User: How does a binder cover a site where exposed aromatic rings, which favor nonpolar company, lie among charged side chains that need water or a countercharge? The target is a CSD (cold-shock domain) protein from Limosilactobacillus, and the binder is a nanobody.

Target: MNKMIGTVKNYDAAKGWGFITIKDEGDVFVHSRGIEKSSRRFMRPGAKVQLVVIPGARSKQAAHVRVIQ

Starting nanobody: QVQLVESGGGLVQPGGSLRLSCAASGFTFSKFLLTWVRQAPGKGPEWIADIFPGGESNRDDSTKGRFTISRDNAKNTLYLQMTSLKPEDTALYYCTAALFSFRRPRVIKEYRGPGTQVTVSS

Structure prediction before any mutation:
């Protein structure tokens, strides 16, 4: 799986999901379980993340999401 | 008219069990991601568990497997089975429902119920 860089579009820990914008890939769904536990509290709009994109139940989704900035 | 109505809360002793229900009407229940959230006095909302339209479910590791989410699409009802209840589980529990678009990834509709109180005390 190729690691990519994305920008958090939105994420709400109480909802348990959000979206990450990836250049040339558009917005990708992320569930809280796809985010490294140490990174979850830093998932704010504009945060830079490293991730992979994997097949999800309804479409592609983000996995192994780690906040890098 | 959209409605989400939770029930099944109440006062329970530590170690006890409760089954919460969230009865839904006014929307196509089977297409929604359904979520249980709790909020204790003086704290922010805390995600507990969710279940996708296809049946895939997720739950917060902090509950250590004591809570199980399920849905019955024929009855338009979401459930939360809680066991081994602790005083720290005391909170208002409410359900939410969300409809996503995955072609243009976004939330189309979101709904929230008023909640049912769970109080765990000796």
């Amino acid at each position: 799986m190729n690691k990519m860089i994305g920008t958090v579009k939105n994420y709400d820990a109480a909802k348990g999901w959000g979206f990450i914008t990836i250049k040339d890939e558009g917005d990708v769904f992320v569930h809280s379980r796809g985010i490294e536990k140490s990174s979850r509290r830093f998932m704010r709009p504009g945060a830079k993340v490293q991730l992979v994109v994997i097949p999800g139940a309804r479409s592609k989704q983000a996995a192994h999401v780690r906040v890098i900035q | 008219q959209v409605q989400l109505v939770e029930s099944g809360g109440g006062l329970v002793q530590p170690g006890g069990s409760l089954r919460l229900s969230c009865a839904a009407s006014g929307f196509t229940f089977s297409k929604f991601l359904l979520t249980w959230v709790r909020q204790a006095p003086g704290k922010g909302p805390e995600w507990i568990a969710d279940i996708f339209p296809g049946g895939e479910s997720n739950r917060d590791d902090s509950t250590k497997g004591r809570f199980t989410i399920s849905r019955d699409n024929a009855k338009n009802t979401l459930y939360l089975q809680m066991t081994s209840l602790k005083p720290e589980d005391t909170a208002l529990y409410y359900c939410t429902a969300a409809l996503f678009s995955f072609r243009r990834p976004r939330v189309i509709k979101e709904y929230r119920g008023p909640g049912t109180q769970v109080t765990v005390s000796s």

Reply: It needs both kinds of chemistry. In the starting model, binder Phe100 lies against the target's Trp17, Phe19 and Phe29, while binder Asp61 and Glu110 pair with target Lys37 and Lys15, respectively. Numbering is sequential along each chain and follows no antibody scheme. All structures and binding effects here are computed predictions, presumably sensible estimates, and none is a measurement. Each trial is compared with the incumbent, the best design so far.

User: What does Leu33Met do in CDR1?

Reply: It is predicted to destabilize the complex. Leucine only grazes target Trp17, and methionine settles against that ring, but binder Trp47 loses its contact with target Ala14. The local gain may come at the expense of the fit elsewhere, and leucine stays.

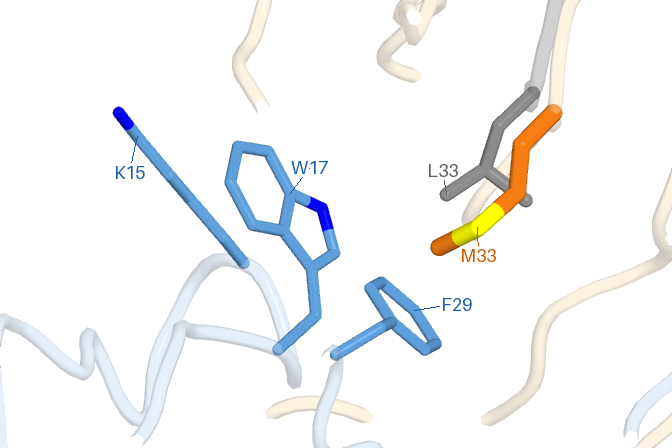
Leu33Met, with the old side chain in gray, the new one in orange, and target Lys15, Trp17 and Phe29 in blue. The close-ups each come from a single predicted structure, whose polar contacts are dashed; the text counts only contacts that most of the models share.

User: And Asn58Tyr, in CDR2?

Reply: This mutation is predicted to be strongly deleterious. Asparagine rests against target His31 and Arg33, whereas with tyrosine the nanobody cannot be placed reliably. A compact polar side chain may suit these polar neighbors better.

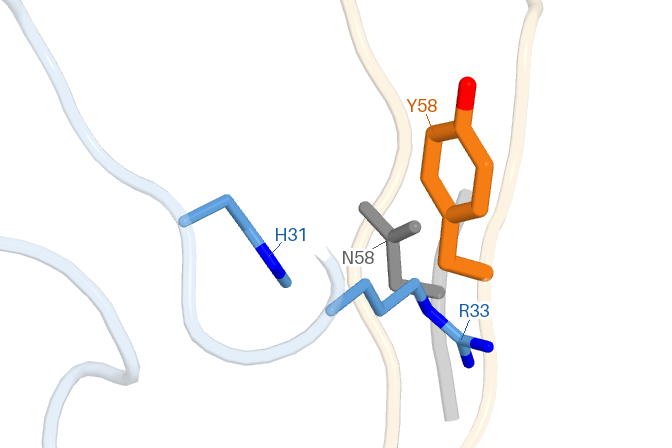
Asn58Tyr beside target His31 and Arg33.

User: How does Pro105Asn fare in CDR3?

Reply: It is predicted to be deleterious. Like proline, asparagine touches target Phe19 and Asp27, and it adds a hydrogen bond to the Asp27 backbone. However, the salt bridge from binder Asp61 to target Lys37 disappears. Proline restricts its own backbone, and the resulting loop shape may be worth more than the extra bond.

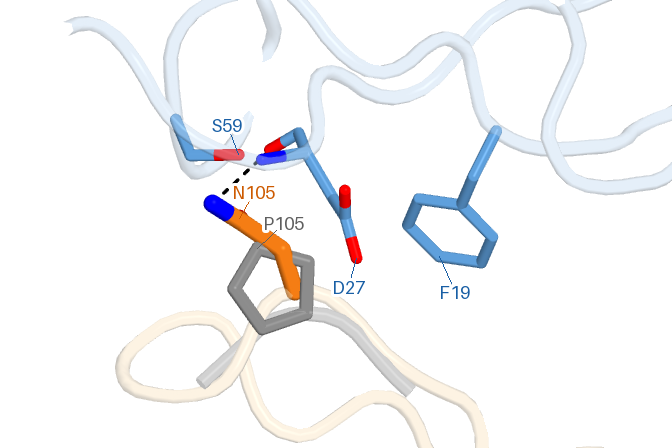
Pro105Asn with target Phe19, Asp27 and Ser59.

User: What about Arg59Lys in CDR2?

Reply: The swap is predicted to be neutral, so the incumbent stands. Arginine just brushes target Arg33, and lysine makes no lasting contact with the target. With the positive charge preserved, there is probably little to gain or lose.

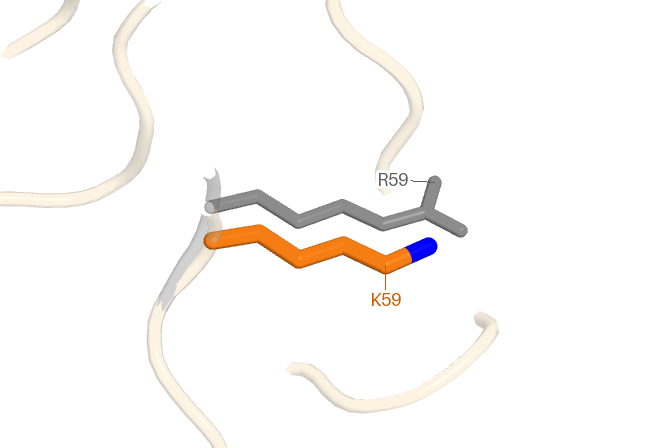
Arg59Lys, with no target residue near enough to be drawn.

User: What happens with Asp50Asn, also in CDR2?

Reply: It is predicted to destabilize the complex greatly. Aspartate sits against target His31 and hydrogen-bonds to it, while the asparagine variant has no dependable binding arrangement. The two side chains are almost the same size, which suggests that the carboxylate's charge, or its strength as a hydrogen-bond acceptor, is what suits the histidine.

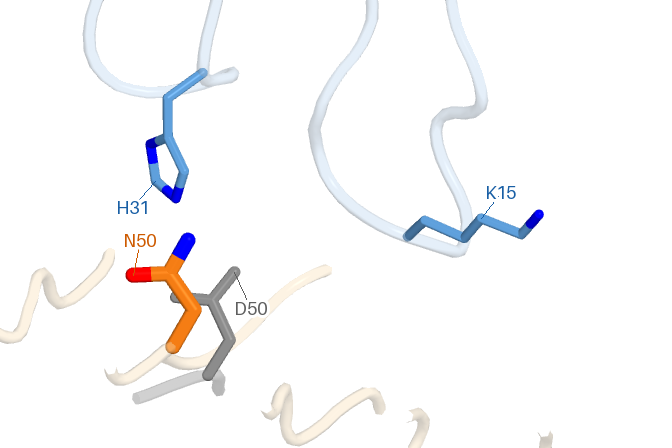
Asp50Asn near target Lys15 and His31.

User: And Gly54Asp in the same loop?

Reply: This one is predicted to stabilize the complex greatly, and the variant becomes the incumbent. Glycine has no persistent target contact, but aspartate forms a salt bridge with Arg58 in a target loop. That arginine also gains a salt bridge with binder Glu56 and a contact with binder Phe52. The new carboxylate plausibly holds a flexible, positive side chain where its neighbors can engage it too.

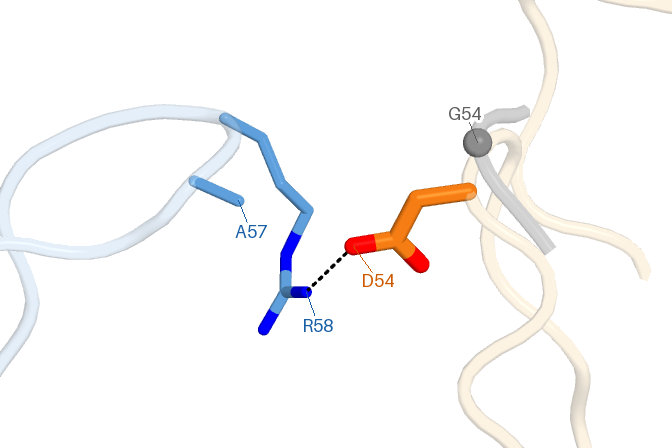
Gly54Asp with target Ala57 and Arg58.

User: What does Phe100Trp do in CDR3?

Reply: A strongly deleterious effect is predicted. Phenylalanine nestles among target Trp17, Phe19 and Phe29, and with tryptophan the model finds no convincing placement for the binder. Those target rings project from strands, and the space between them may fit a plain phenyl ring closely.

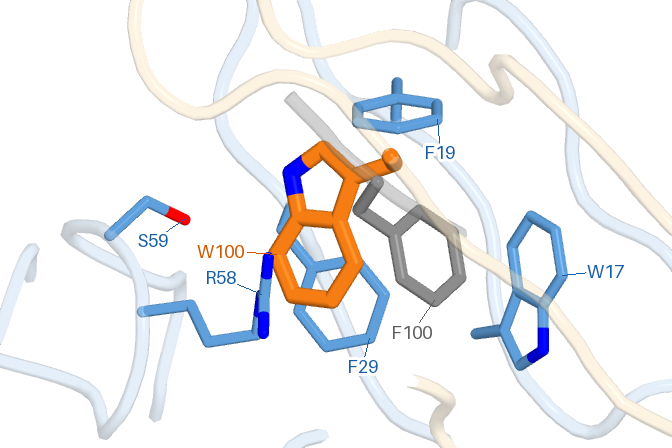
Phe100Trp with target Trp17, Phe19, Phe29, Arg58 and Ser59.

User: How about Phe100Lys?

Reply: Lysine is also predicted to destabilize the complex severely. Phenylalanine's contacts with the target's aromatic cluster give way to an uncertain binding geometry. Although a cation can interact favorably with rings, a flexible charged chain presumably cannot replace this flat nonpolar surface. Phe100 stays in the binder.

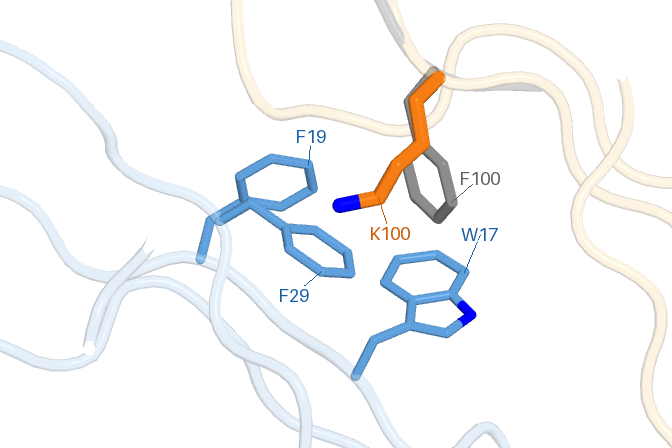
Phe100Lys, laid onto the earlier design's pose, with target Trp17, Phe19 and Phe29.

User: What does Asn58Tyr do now that the binder carries Asp54?

Reply: Again it is predicted to be strongly deleterious. In this incumbent, asparagine contacts target His31 and Arg33 and hydrogen-bonds to the latter. Tyrosine once more leaves the placement unresolved, so the added salt bridges apparently cannot compensate.

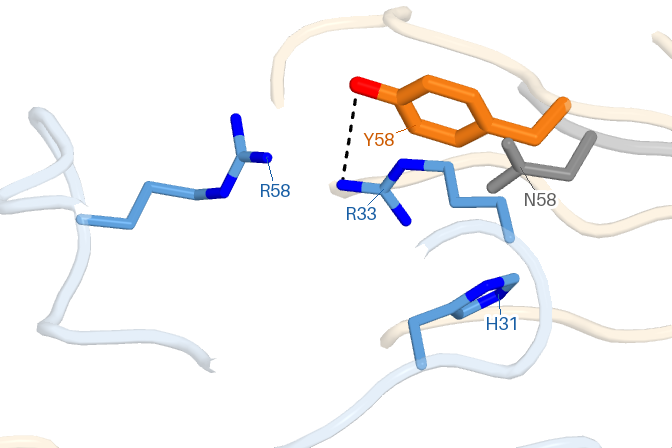
Asn58Tyr with target His31, Arg33 and Arg58.

User: What comes of Phe52Tyr in CDR2?

Reply: The mutation is predicted to destabilize the complex sharply. Phenylalanine lies against target Phe29, His31 and Arg58, while the tyrosine variant yields no trustworthy arrangement. The only addition is a hydroxyl at the ring's tip, which may lack room or a hydrogen-bonding partner there.

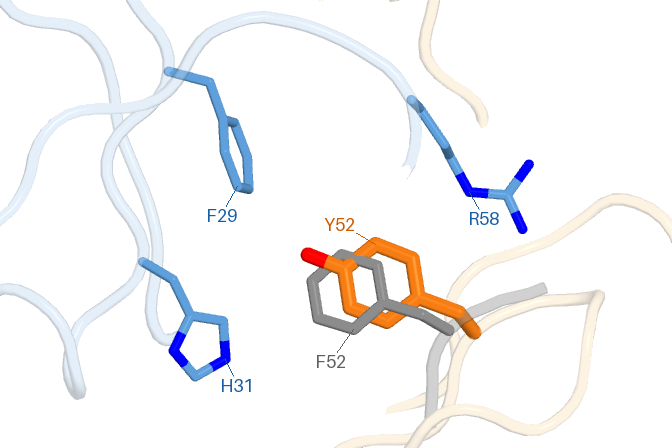
Phe52Tyr among target Phe29, His31 and Arg58.

User: And Phe52Trp?

Reply: Tryptophan is predicted to be beneficial, and it joins Asp54 in the incumbent. It keeps the contacts with target Phe29 and Arg58 and gives up the one with His31. Its broad, electron-rich ring may make a better face for the arginine and the neighboring phenyl group. Since a larger ring is accepted, tyrosine's trouble probably lies in the position of its hydroxyl more than in overall bulk.

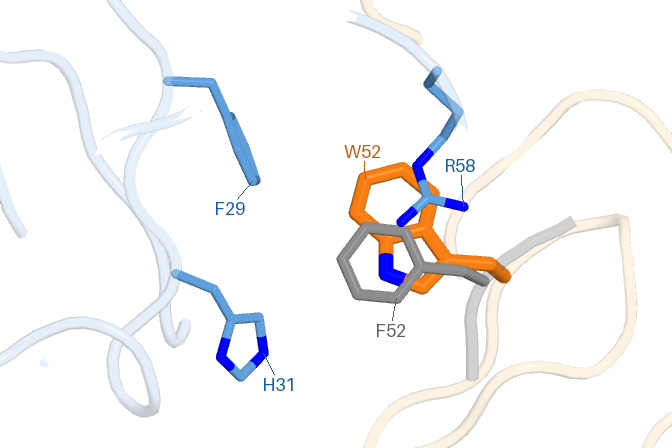
Phe52Trp among target Phe29, His31 and Arg58.

User: What about Ser101Asp in CDR3?

Reply: It is predicted to stabilize the complex and is carried forward. Neither serine nor aspartate touches the target consistently, so the contacts do not explain the gain. Longer-range attraction to this basic site is one possibility, and an effect on loop shape is another.

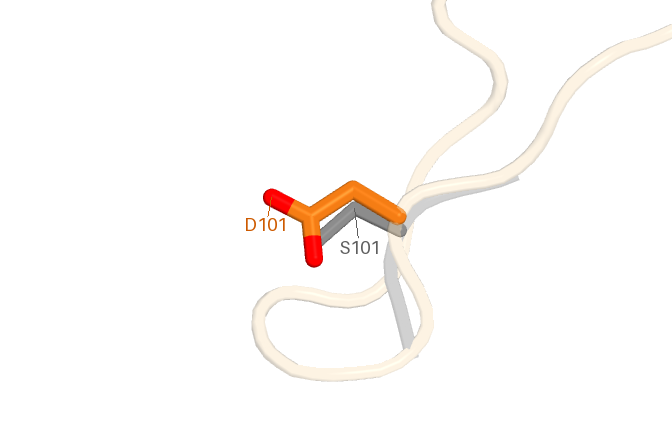
Ser101Asp, with no target residue close enough to show.

User: How does Val107Ile fare, further along that loop?

Reply: It is predicted to be strongly deleterious, so valine remains. Both side chains lean on target Trp17, and the contacts offer no clear reason for so large a difference. The fit may be too close to admit even one more carbon.

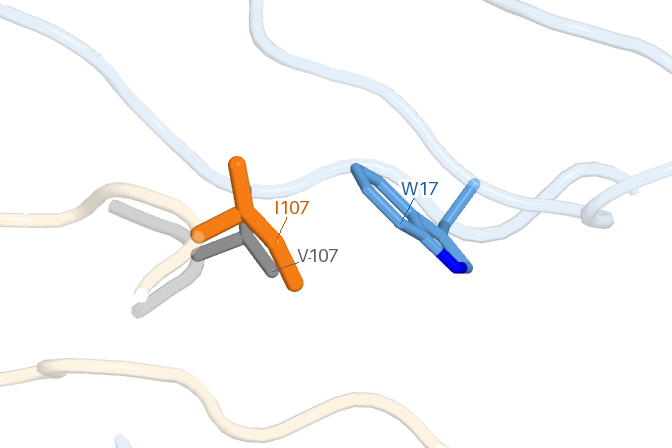
Val107Ile next to target Trp17.

User: What does Asn58Val do?

Reply: Valine is predicted to destabilize the complex greatly. The incumbent's asparagine now hydrogen-bonds to target His31 and contacts both His31 and Arg33. Valine keeps those contacts, but its side chain cannot make the bond. Because valine is also small, this trial suggests that the polar amide matters in its own right.

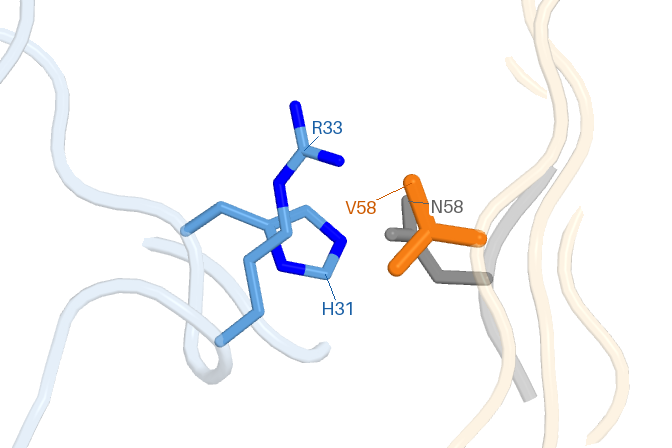
Asn58Val beside target His31 and Arg33.

User: And Ser57Glu, next door in CDR2?

Reply: The predicted effect is neutral, and serine is retained. Neither residue has a sustained contact with the target. It seems that extra negative charge does not help everywhere, even against a site rich in lysine and arginine.

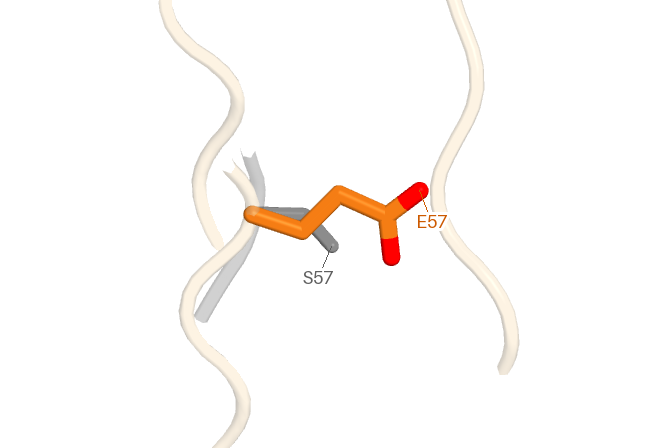
Ser57Glu, with no target residue within drawing range.

User: What happens with Pro105His?

Reply: It is predicted to be strongly deleterious. Histidine preserves proline's contacts with target Phe19 and Asp27 and adds a hydrogen bond to the Asp27 backbone, as asparagine does. The contacts alone do not account for the loss, but both replacements fit the idea that proline's compact ring shapes CDR3 for this surface.

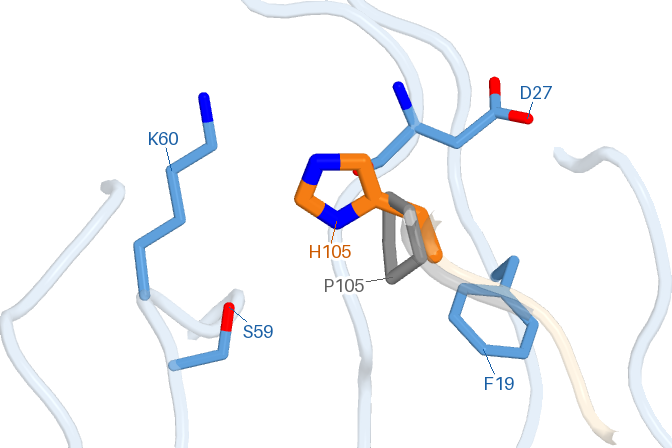
Pro105His with target Phe19, Asp27, Ser59 and Lys60.

User: How about Phe102Glu in CDR3?

Reply: This mutation is predicted to destabilize the complex severely. In the incumbent, phenylalanine covers target Phe29, Arg58 and Ser59, whereas glutamate only skims Arg58. Binder Asp54 and Glu56 also lose their salt bridges to that arginine. The ring may help position the arginine for those partners, a job that another carboxylate apparently cannot do.

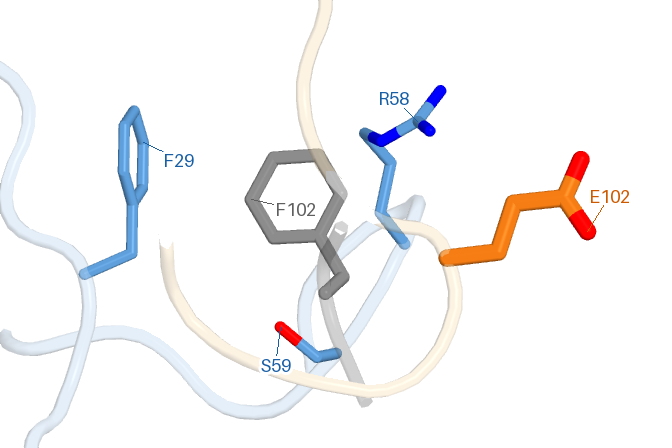
Phe102Glu with target Phe29, Arg58 and Ser59.

User: And Asn58Leu?

Reply: Leucine is predicted to be strongly deleterious. Asparagine supplies a hydrogen bond to target His31 and contact with Arg33, while the leucine variant has no reliable orientation on the target. Leucine roughly resembles asparagine in shape, so the result again points to a need for the amide.

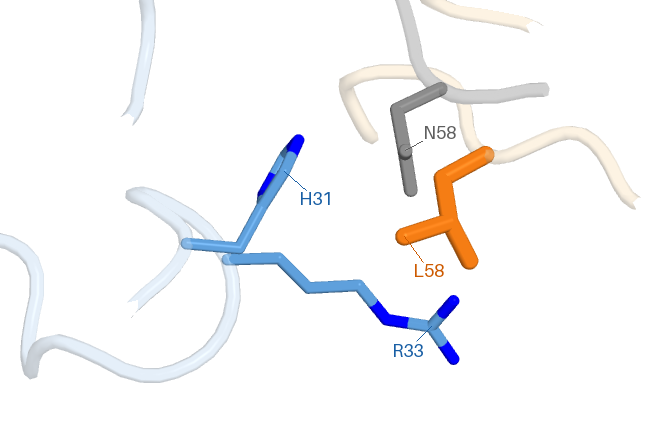
Asn58Leu near target His31 and Arg33.

User: Which design ranks best overall?

Reply: The one carrying Phe52Trp, Gly54Asp and Ser101Asp. Together these mutations are predicted to stabilize the complex greatly relative to the start, and the interface is modelled with confidence.

Best design: QVQLVESGGGLVQPGGSLRLSCAASGFTFSKFLLTWVRQAPGKGPEWIADIWPDGESNRDDSTKGRFTISRDNAKNTLYLQMTSLKPEDTALYYCTAALFDFRRPRVIKEYRGPGTQVTVSS

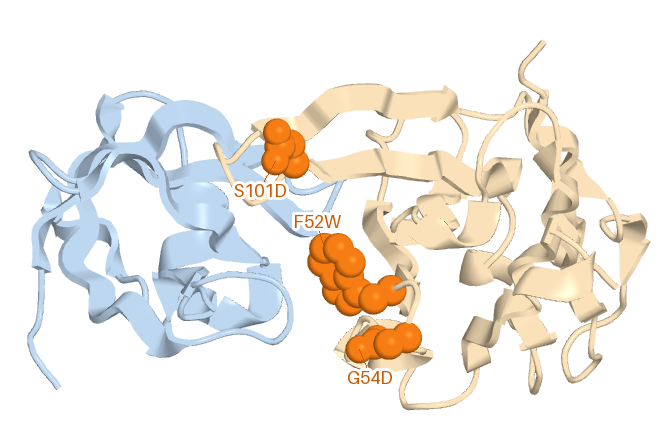
The whole final complex, with the target in pale blue, the binder in pale orange, and the side chains that differ from the start as orange spheres.

User: So what does this target want from a binder?

Reply: The predictions favor closely fitted nonpolar side chains over its aromatic strands. Binder Phe100 meets target Trp17, Phe19 and Phe29, binder Pro105 meets target Phe19 and Asp27, and binder Val107 meets target Trp17.

Around target Arg58, they favor acids and rings together: binder Asp54 and Glu56 make salt bridges, while binder Trp52 and Phe102 touch both that arginine and target Phe29. At target His31, they favor compact hydrogen-bonding partners, the carboxylate of binder Asp50 and the amide of binder Asn58. Aspartate is also preferred to serine at binder position 101, without a direct contact.

The binder's framework residues Pro45 and Trp47 lie against target Ala14, and binder Asp61 and Glu110 pair with target Lys37 and Lys15, although no trial tests these positions.

The predictions argue against tyrosine at binder position 52, neutralizing position 50, trading the amide at 58 for a hydrophobic or aromatic group, enlarging 100 or 107, replacing the proline at 105, and putting a charge in place of the ring at 100 or 102. They favor adding complementary charge where it leaves the existing aromatic contacts and hydrogen-bonding groups in place.